Side-chain replacements in a minibinder for a bacterial TRX domain protein

The starting design is an 83-residue minibinder that lays its second and third helices against a spermatogenesis-associated protein 20-like TRX domain-containing protein from Gammaproteobacteria. Every structure and outcome here comes from computational prediction, and none is a laboratory measurement.

Target sequence: MIRRTLIQLLSILVLYFITYGTWCKDFDKTLNWQKWSPKVFEQAQEKGQLVLLNLTATGCTFCRKMDETTYKNPQVIETINRNYIPVHANEEFYPKLAKRYENYGRPATIIFDGNGTEIIKRRGYLRPQWMVWLLEAVAQNPSPKAHQ

Starting design: DALDQADLDEFRALMRAYGGRYGRDYDAMNAFMDRFDRFMQRIRDRGNLQAVLMYQDYNQEFFRPLYFANNADADALDRFLDQ

A model of the two together, with the target as the first chain:
């Protein structure tokens, strides 16, 4: 009686660990962050993808929190890799970008189409679920006019 | 597309429930964020991702500035939500 119950519980746990463990391994990769340059827009056009800009500053506590939580989240990584080229820019090395978004705060999350047109932007820390919803919704309807 | 009126009514009720707790009540703020996430998840589950973006924007660009001004009263919040 107890042995059959334990076998059933172990089978459920094993099935759970098999599926969960395999899923975690498949999504235990970091993003391949690109530099801000015209090349990423050429790549986006070739692949029919969008450009996701993570604009940061040196000493930015919420930038580090976002790097360690949101951008490490497996669902966020999968969603980015499906439709986006991830681009990281520290504002210190990109003065034109820094000026363009100078009153928006850091971190800033900005999405562009392959032509370099801004689709949408969000200021501050985005929780992993908020990031997934943002990325899915923009990919579903990427027209810049739909988000103005 | 126009936002669903039932969703707008729920959003208004959520903001009113939170708007009675100003300033430094972090437990109330965390409880509100969990309820707001569930509200948006239900909308997303119905397939209306574009509405989720609009509610995120309302929270970030309108509600949070109004809340951090810490002088929002019930009438000010109602006027904002009725726009």
């Amino acid at each position: 009686m107890i042995r059959r119950t334990l076998i059933q519980l172990l089978s459920i746990l094993v099935l759970y660990f098999i599926t969960y463990g395999t899923w975690c391994k498949d999504f235990d990769k970091t993003l391949n962050w690109q530099k801000w340059s015209p090349k990423v827009f050429e790549q986006a056009q070739e692949k029919g993808q969008l450009v996701l800009l993570n604009l940061t500053a040196t000493g930015c506590t919420f930038c580090r929190k976002m790097d360690e939580t949101t951008y490490k989240n497996p669902q966020v990584i999968e969603t980015i890799n499906r439709n986006y080229i991830p681009v990281h820019a520290n504002e210190e090395f990109y003065p034109k970008l820094a000026k363009r978004y100078e009153n928006y705060g850091r971190p800033a999350t900005i999405i562009f189409d392959g032509n370099g047109t801004e689709i949408i932007k969000r200021r501050g820390y985005l929780r992993p679920q908020w990031m997934v919803w943002l990325l899915e919704a923009v990919a579903q309807n990427p027209s810049p006019k739909a988000h103005q | 597309d126009a936002l669903d009126q039932a969703d707008l009514d729920e959003f208004r009720a959520l903001m009113r429930a939170y708007g009675g707790r100003y300033g430094r009540d972090y437990d109330a703020m965390n409880a509100f964020m969990d309820r707001f996430d569930r509200f948006m998840q239900r909308i997303r589950d119905r397939g209306n991702l574009q509405a989720v973006l609009m509610y995120q924007d309302y929270n970030q660009e309108f509600f949070r500035p109004l809340y951090f001004a810490n002088n929002a009263d019930a009438d000010a919040l109602d006027r904002f939500l009725d726009q």

Replacements are always in the binder, and any residue numbered above 83 is the target's. The site consists of a target helix bearing Trp130, Trp133, Leu134, Glu136 and Ala137, with a neighboring strand and loop bearing Arg122, Arg123 and Arg127.

From the binder's second helix, Met33, Phe36 and Met40 lie against Trp130, while Met40, Gln41 and Arg44 meet Trp133. Asp34 and Asp37 form salt bridges with Arg127. From the third helix, Leu49, Val52 and Leu53 cover more of the target helix, and Gln60 and Glu61 reach Arg123. Each trial is compared with the working design, the best one so far.

Would the Asp37→Thr variant be preferred over the starting design for engaging the target? Yes, it is predicted to bind better. Aspartate at this second-helix position pairs with Arg127 and hydrogen-bonds to Trp130. Threonine gives up the salt bridge but keeps the hydrogen bond, and it also rests against Trp133. A small, neutral side chain with both a hydroxyl and a methyl group probably suits the space beside the rings better than a charge does. Elsewhere, Gln56 and Asp57 engage Arg122. Thr37 enters the working design.

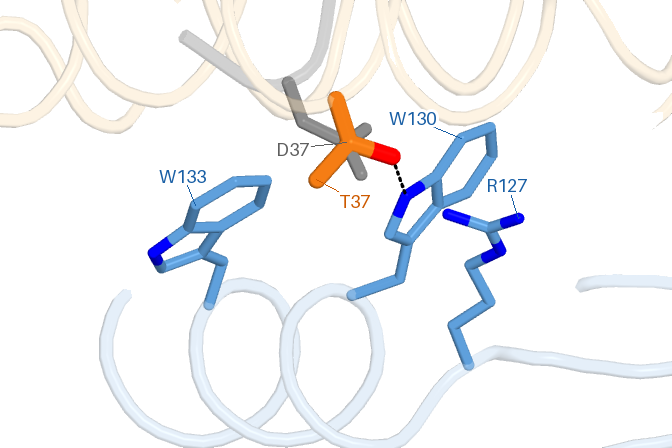
Asp37→Thr beside Arg127, Trp130 and Trp133, with the old side chain gray, the new one orange and target residues blue, as in all the close-ups. These views use one predicted model apiece and draw its polar contacts as dashes; the text counts only contacts that most of the models share.

With Thr37→Asp and Met40→Leu, is binding tightened or loosened? Greatly loosened, according to the prediction. Asp37 keeps the bond to Trp130 but loses Trp133, without recovering its salt bridge. One turn along, Met40 spans both tryptophans, whereas leucine reaches only Trp133. The first trial already counts against aspartate, so leucine's share of the loss is uncertain.

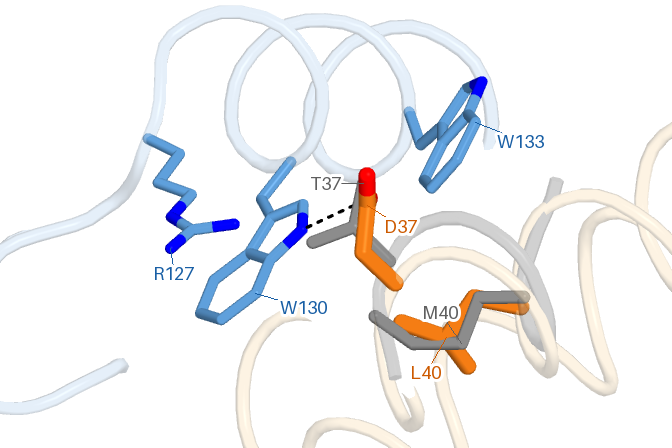
Thr37→Asp and Met40→Leu with the target's Arg127, Trp130 and Trp133.

Are Arg44→Tyr and Asn59→Leu together predicted to strengthen or weaken binding? They are predicted to strengthen it. Tyr44, on the second helix, stays against Trp133 and replaces arginine's salt bridge to Glu136 with a hydrogen bond. On the third helix, Asn59 only grazes Trp130, while leucine settles against it. Better nonpolar cover for the tryptophans is a plausible reason, though neither replacement can be credited alone. Both are carried forward.

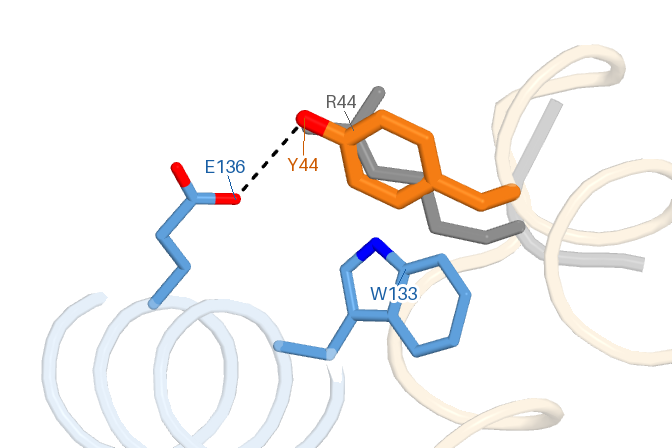
Arg44→Tyr with the target's Trp133 and Glu136.

Does Met54→Leu affect how the binder binds the target? It does not appear to in the prediction. Neither side chain at this third-helix position makes lasting contact with the target, so exchanging one nonpolar residue for another leaves the interface much as it was. The working design keeps Met54.

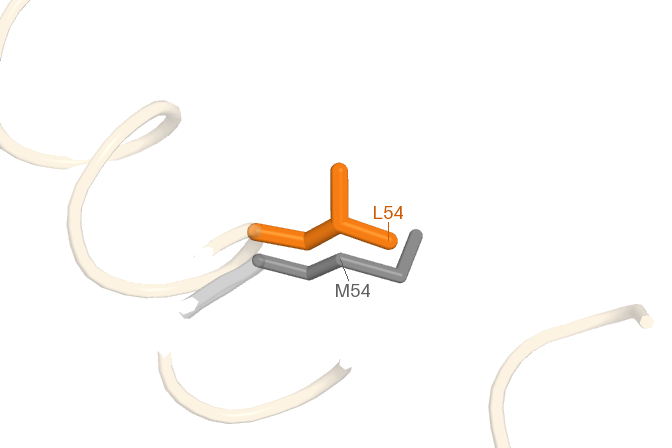
Met54→Leu, with no target residue close enough to be drawn.

Would the Gln60→Asp variant be preferred over the working design? No, neither is predicted to bind better. Glutamine leans on Arg122 and hydrogen-bonds to the backbone of Arg123. Aspartate loses the Arg122 contact but adds a salt bridge and further backbone bonding with Arg123, plus a hydrogen bond to Tyr104. Polar groups must shed water to pair up, which may be why the richer network brings no clear gain. Gln60 stays.

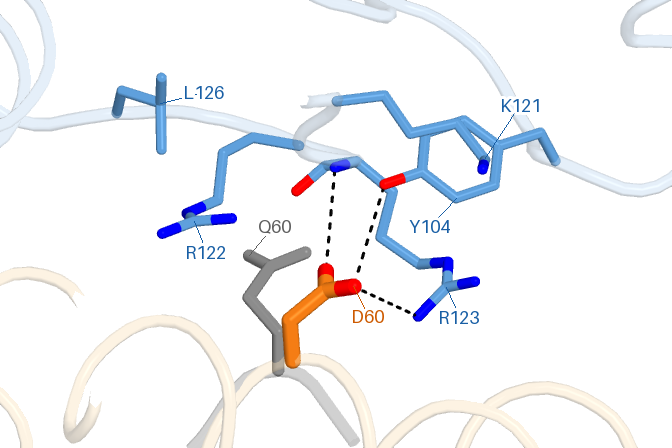
Gln60→Asp near the target's Tyr104, Arg122 and Arg123.

With Tyr22→Asp, Tyr44→Lys and Arg64→His, is binding tightened or loosened? Seemingly neither, as modelled. Position 22 is in a loop and has no lasting hold on the target before or after. Lys44 loses the bond to Glu136 but still lies along Trp133. His64 remains against Arg123 and removes the close approach of two positive charges. The effects could cancel, but the result suggests that position 44 need not be aromatic. None of these is kept.

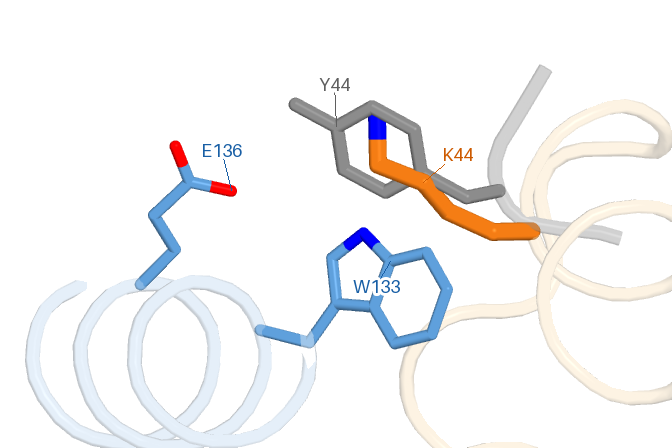
Tyr44→Lys with the target's Trp133 and Glu136.

Are Asp34→Gln, Gln41→Arg and Gln56→Met predicted to strengthen or weaken binding? They are predicted to weaken it. Gln34 lets go of Arg127, and Met56 trades a hydrogen bond to the Trp130 backbone for nonpolar contact with both tryptophans. Arg41 stays on Trp133 and adds a bond to Gln129, while elsewhere Asp57 loses its salt bridge to Arg122. The lost polar anchors may outweigh the additions, but no single replacement can be blamed.

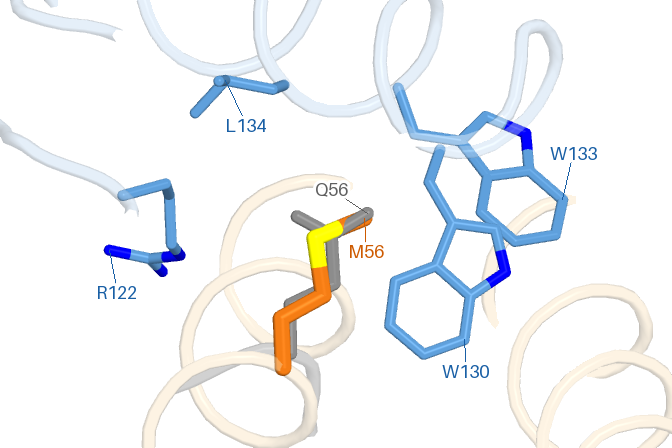
Gln56→Met among the target's Arg122, Trp130, Trp133 and Leu134.

Do Met40→Arg, Leu53→Phe and Leu59→Val affect binding? They seem to: predicted binding weakens sharply. The variant cannot be placed reliably on the target, so only the old contacts offer clues. Met40 covers both tryptophans, Leu53 fits among Ile120, Leu134 and Ala137, and Leu59 rests on Trp130. Burying a charge, crowding a recess and shortening a side chain could each disturb this nonpolar center.

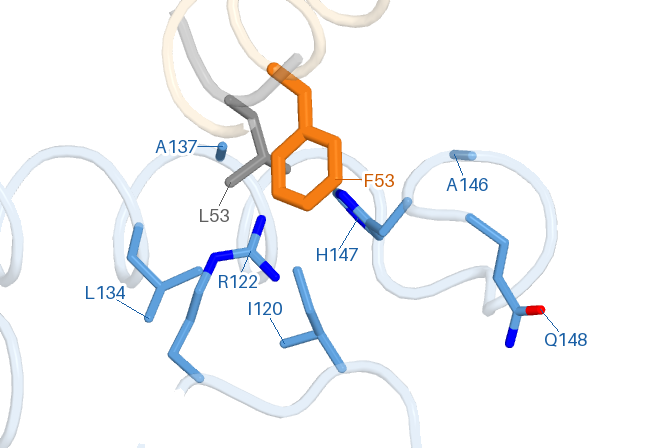
Leu53→Phe with target residues including Ile120, Arg122, Leu134 and Ala137.

Would a variant with Asn30→Glu and Met40→Phe be preferred over the working design? No, the working design is predicted to bind better. Asn30 only brushes Arg127, whereas glutamate forms salt bridges with it and with the target's Lys65. Phe40 still touches both tryptophans, and the binder's Tyr26 gains contact with the target's Phe62. These contacts do not explain the loss. One possibility is that a rigid ring fits the tryptophans less comfortably than flexible methionine.

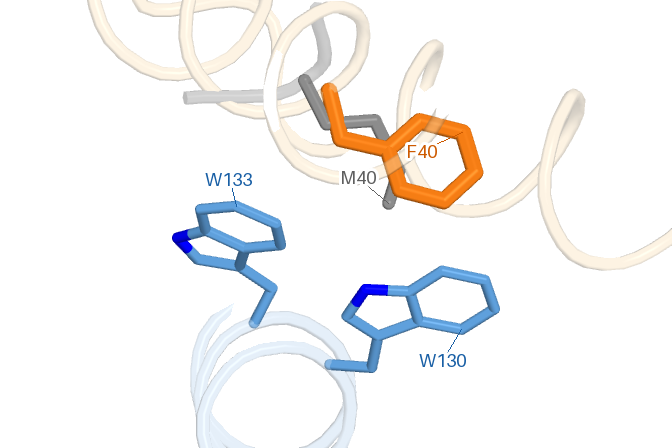
Met40→Phe with the target's Trp130 and Trp133.

With Asn30→Phe, Thr37→Asp and Tyr44→Arg, is binding tightened or loosened? Much loosened, by the look of the prediction. Phe30 merely skims the target's Lys65 and Arg127. Asp37 and Arg44 regain their original salt bridges to Arg127 and Glu136, but positions 37 and 49 lose Trp133, and Phe36 loses Trp130. As in the first trial, a salt bridge seems a poor exchange for close contact with the rings, although the other replacements may contribute alongside Asp37.

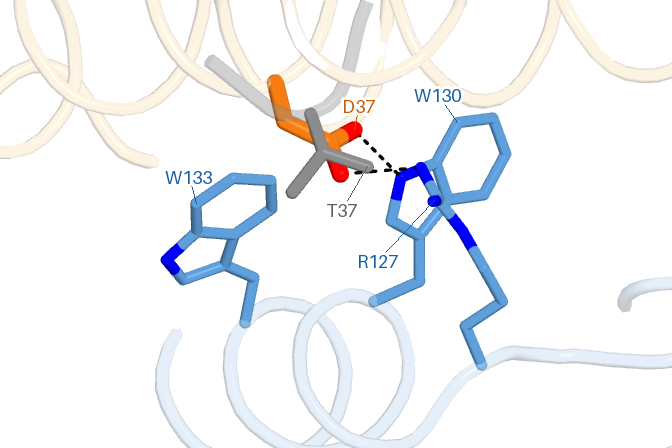
Thr37→Asp with the target's Arg127, Trp130 and Trp133.

Is Met40→Ile predicted to strengthen or weaken binding? It is predicted to weaken it. Isoleucine keeps Trp133 but no longer reaches Trp130, and Leu49 shifts its contact from Trp133 to Gln140. This trial isolates position 40 and shows that being nonpolar is not enough there. Methionine's long, unbranched chain probably lets it follow both rings, which would also fit the results with shorter leucine and stiffer phenylalanine.

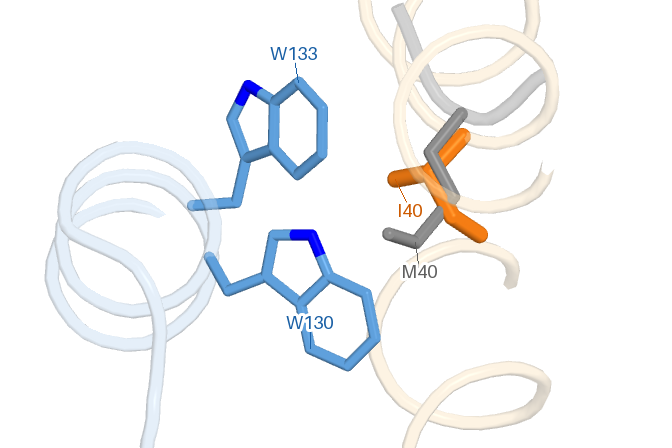
Met40→Ile with the target's Trp130 and Trp133.

Do Phe36→Gln, Thr37→Trp and Leu49→Ser affect binding? They seem to, with a large drop in predicted binding. Gln36 comes away from Trp130, and bulky Trp37 touches Trp133 but loses threonine's hydrogen bond. Leu49 lies across Trp133, Glu136 and Ala137, whereas serine keeps only Ala137 and bonds to Gln140. Met33 and Asp34 also lose their partners. The damage appears to be spread across the interface, with both tryptophans losing neighbors.

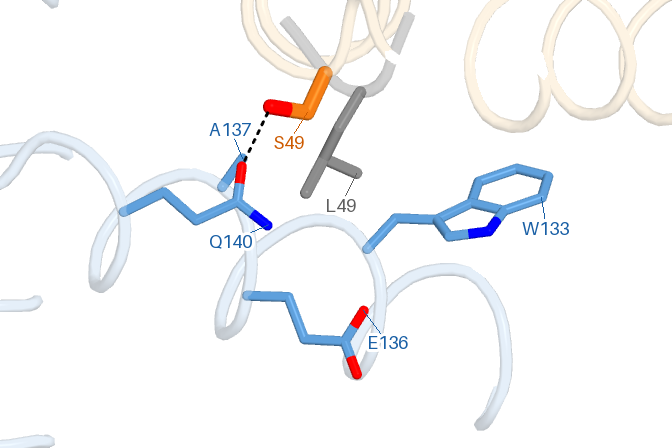
Leu49→Ser with the target's Trp133, Glu136, Ala137 and Gln140.

Would a variant with Leu49→Trp and Gln50→Thr be preferred over the working design? No, the prediction favors the working design for binding. At this end of the third helix, Trp49 keeps Glu136 and Ala137 but exchanges Trp133 for Gln140. The shorter Thr50 loses glutamine's hydrogen bond to the Ala137 backbone. Either change could account for the decline, and the larger ring evidently brings no extra cover for Trp133.

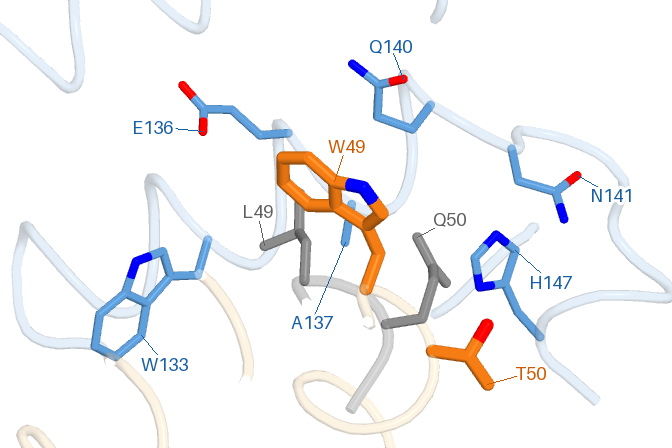
Leu49→Trp and Gln50→Thr with target residues including Trp133, Glu136, Ala137 and Gln140.

With Phe36→Leu, Met54→Leu and Gln60→Asp, is binding tightened or loosened? Tightened, according to the prediction. Leu36 takes over phenylalanine's place against Trp130, and position 54 stays out of the interface. Asp60 again bonds to Tyr104 and Arg123, this time keeping contact with Arg122 as well. The replacements at 54 and 60 each made little difference alone, so the gain may come from a better fit of Leu36 or from the combination. All three enter the working design.

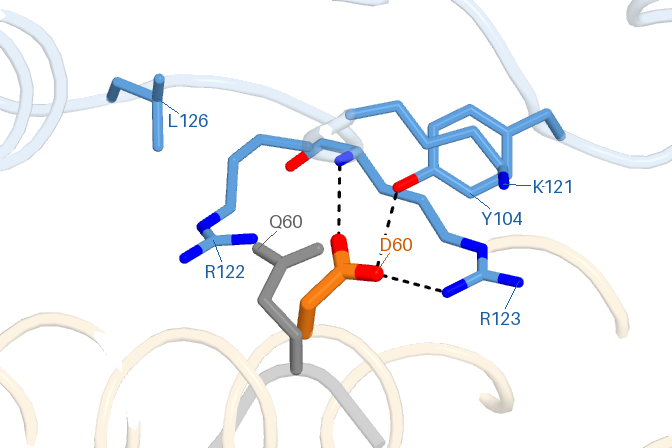
Gln60→Asp near the target's Tyr104, Arg122 and Arg123.

Are Met33→Leu and Arg64→His predicted to strengthen or weaken binding? Neither; predicted binding stays about the same. Leu33 holds methionine's contact with Trp130 and also touches Arg127. His64 stays beside Arg123 without the clash of like charges. Both preserve the existing contacts, which may explain why so little changes. Neither is adopted.

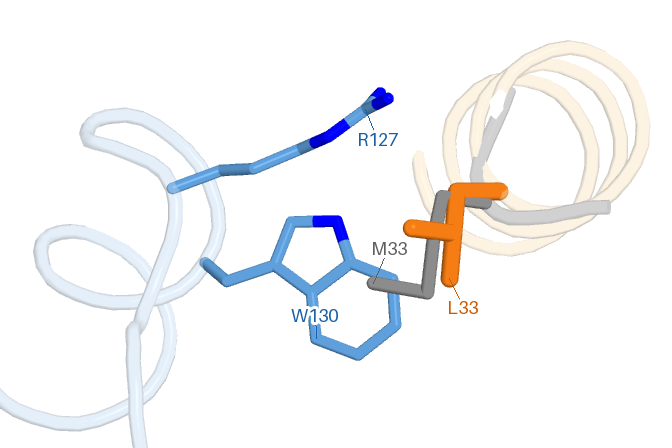
Met33→Leu with the target's Arg127 and Trp130.

Does Arg64→His alone affect binding? The prediction suggests that it does not. Histidine again touches Arg123, and the backbone of Asn30 gains a hydrogen bond to Arg127. The two neighboring arginines apparently cost little, perhaps because Asp60 and Glu61 offset their charge. This also implies that Met33→Leu was close to neutral in the previous trial. Arg64 stays.

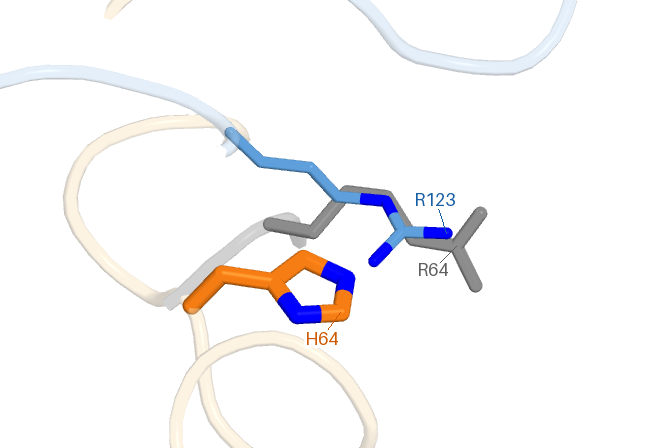
Arg64→His beside the target's Arg123, with the old binder laid onto the new pose.

Would a variant with Leu49→Phe and Arg64→Ser be preferred over the working design? No, the working design is expected to bind better. Phe49 touches Ala137 and Gln140 but leaves Trp133 and Glu136, and little Ser64 scarcely reaches Arg123. Serine, tryptophan and phenylalanine at position 49 have each lost Trp133, suggesting that leucine has the shape for this spot. Each came with other replacements, however, and here the thinner contact at 64 may matter too.

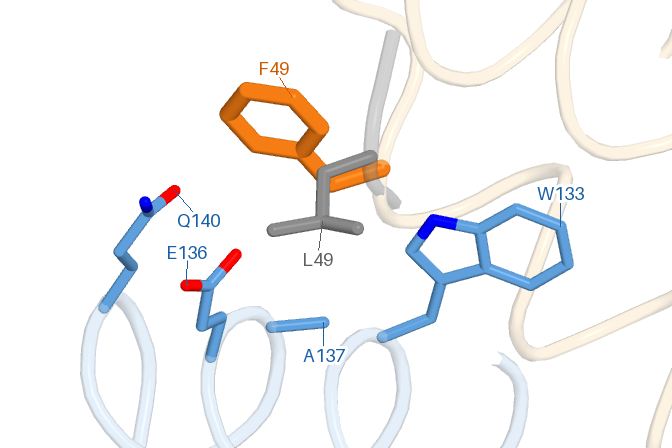
Leu49→Phe with the target's Trp133, Glu136, Ala137 and Gln140.

With Met33→Leu, Met40→Phe and Leu53→Val, is binding tightened or loosened? Loosened, as modelled. Leu33 again meets Arg127 and Trp130, and Phe40 touches both tryptophans. Val53 keeps Leu134, Ala137 and its backbone bond to Arg122 but falls short of Ile120, while Tyr44 loses its bond to Glu136. Since Leu33 seemed harmless earlier, the likelier causes are the ring at 40, the underfilled recess at 53, or both.

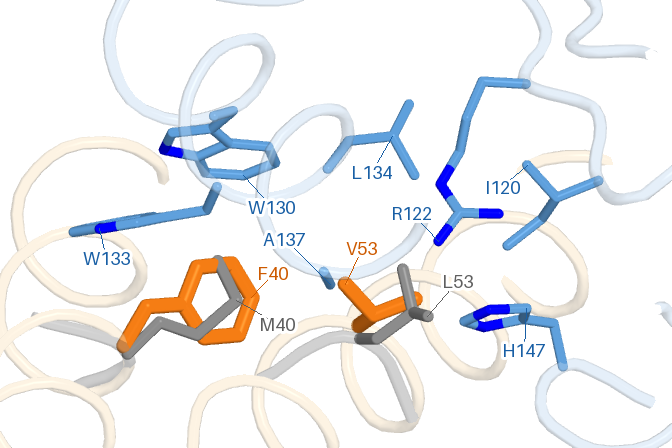
Leu53→Val and Met40→Phe with target residues including Ile120, Trp130, Trp133, Leu134 and Ala137.

The best design overall is the one from the fourteenth trial. It carries Phe36→Leu, Asp37→Thr, Arg44→Tyr, Met54→Leu, Asn59→Leu and Gln60→Asp. It is predicted to bind far better than the starting design, and its interface is modelled with confidence.

Final design: DALDQADLDEFRALMRAYGGRYGRDYDAMNAFMDRLTRFMQRIYDRGNLQAVLLYQDYLDEFFRPLYFANNADADALDRFLDQ

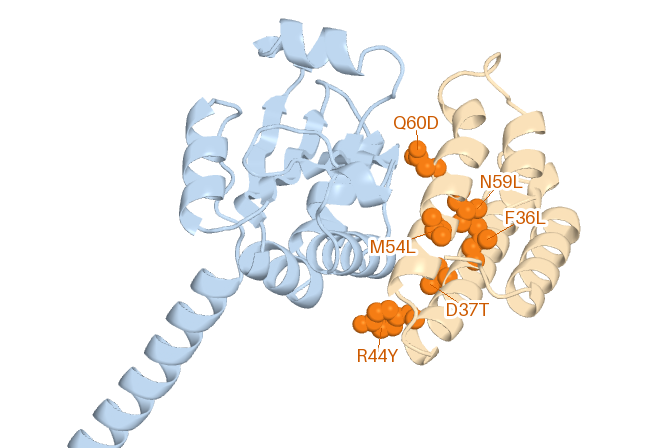
The whole final complex, with the target pale blue, the binder pale orange and the side chains that differ from the start shown as orange spheres.

For this target, the predictions favor a close, mostly nonpolar fit around Trp130 and Trp133. The clearest preferences, each tested alone, are for methionine over isoleucine at binder position 40 and for threonine over aspartate at 37. Both preferred residues engage both rings. Evidence from combined replacements supports leucines at 36 and 59 against Trp130, at 49 against Trp133, and at 53 among Ile120, Leu134 and Ala137. Position 44 seems to accept tyrosine or lysine along Trp133, and positions 33 and 54 accept methionine or leucine.

Around that center, the favored design matches the target's arginines with acids: Asp34 to Arg127, Asp57 to Arg122, and Asp60 and Glu61 to Arg123. Gln50 and Gln56 hydrogen-bond to the backbone of the target helix. These polar contacts seem worth keeping, but adding salt bridges does not reliably improve predicted binding, and neither does removing the like charge at 64. The predictions argue against charge at 37 or 40, against replacements at 36 and 49 that uncover the tryptophans, and against large rings or shorter side chains at 40, 49 and 53.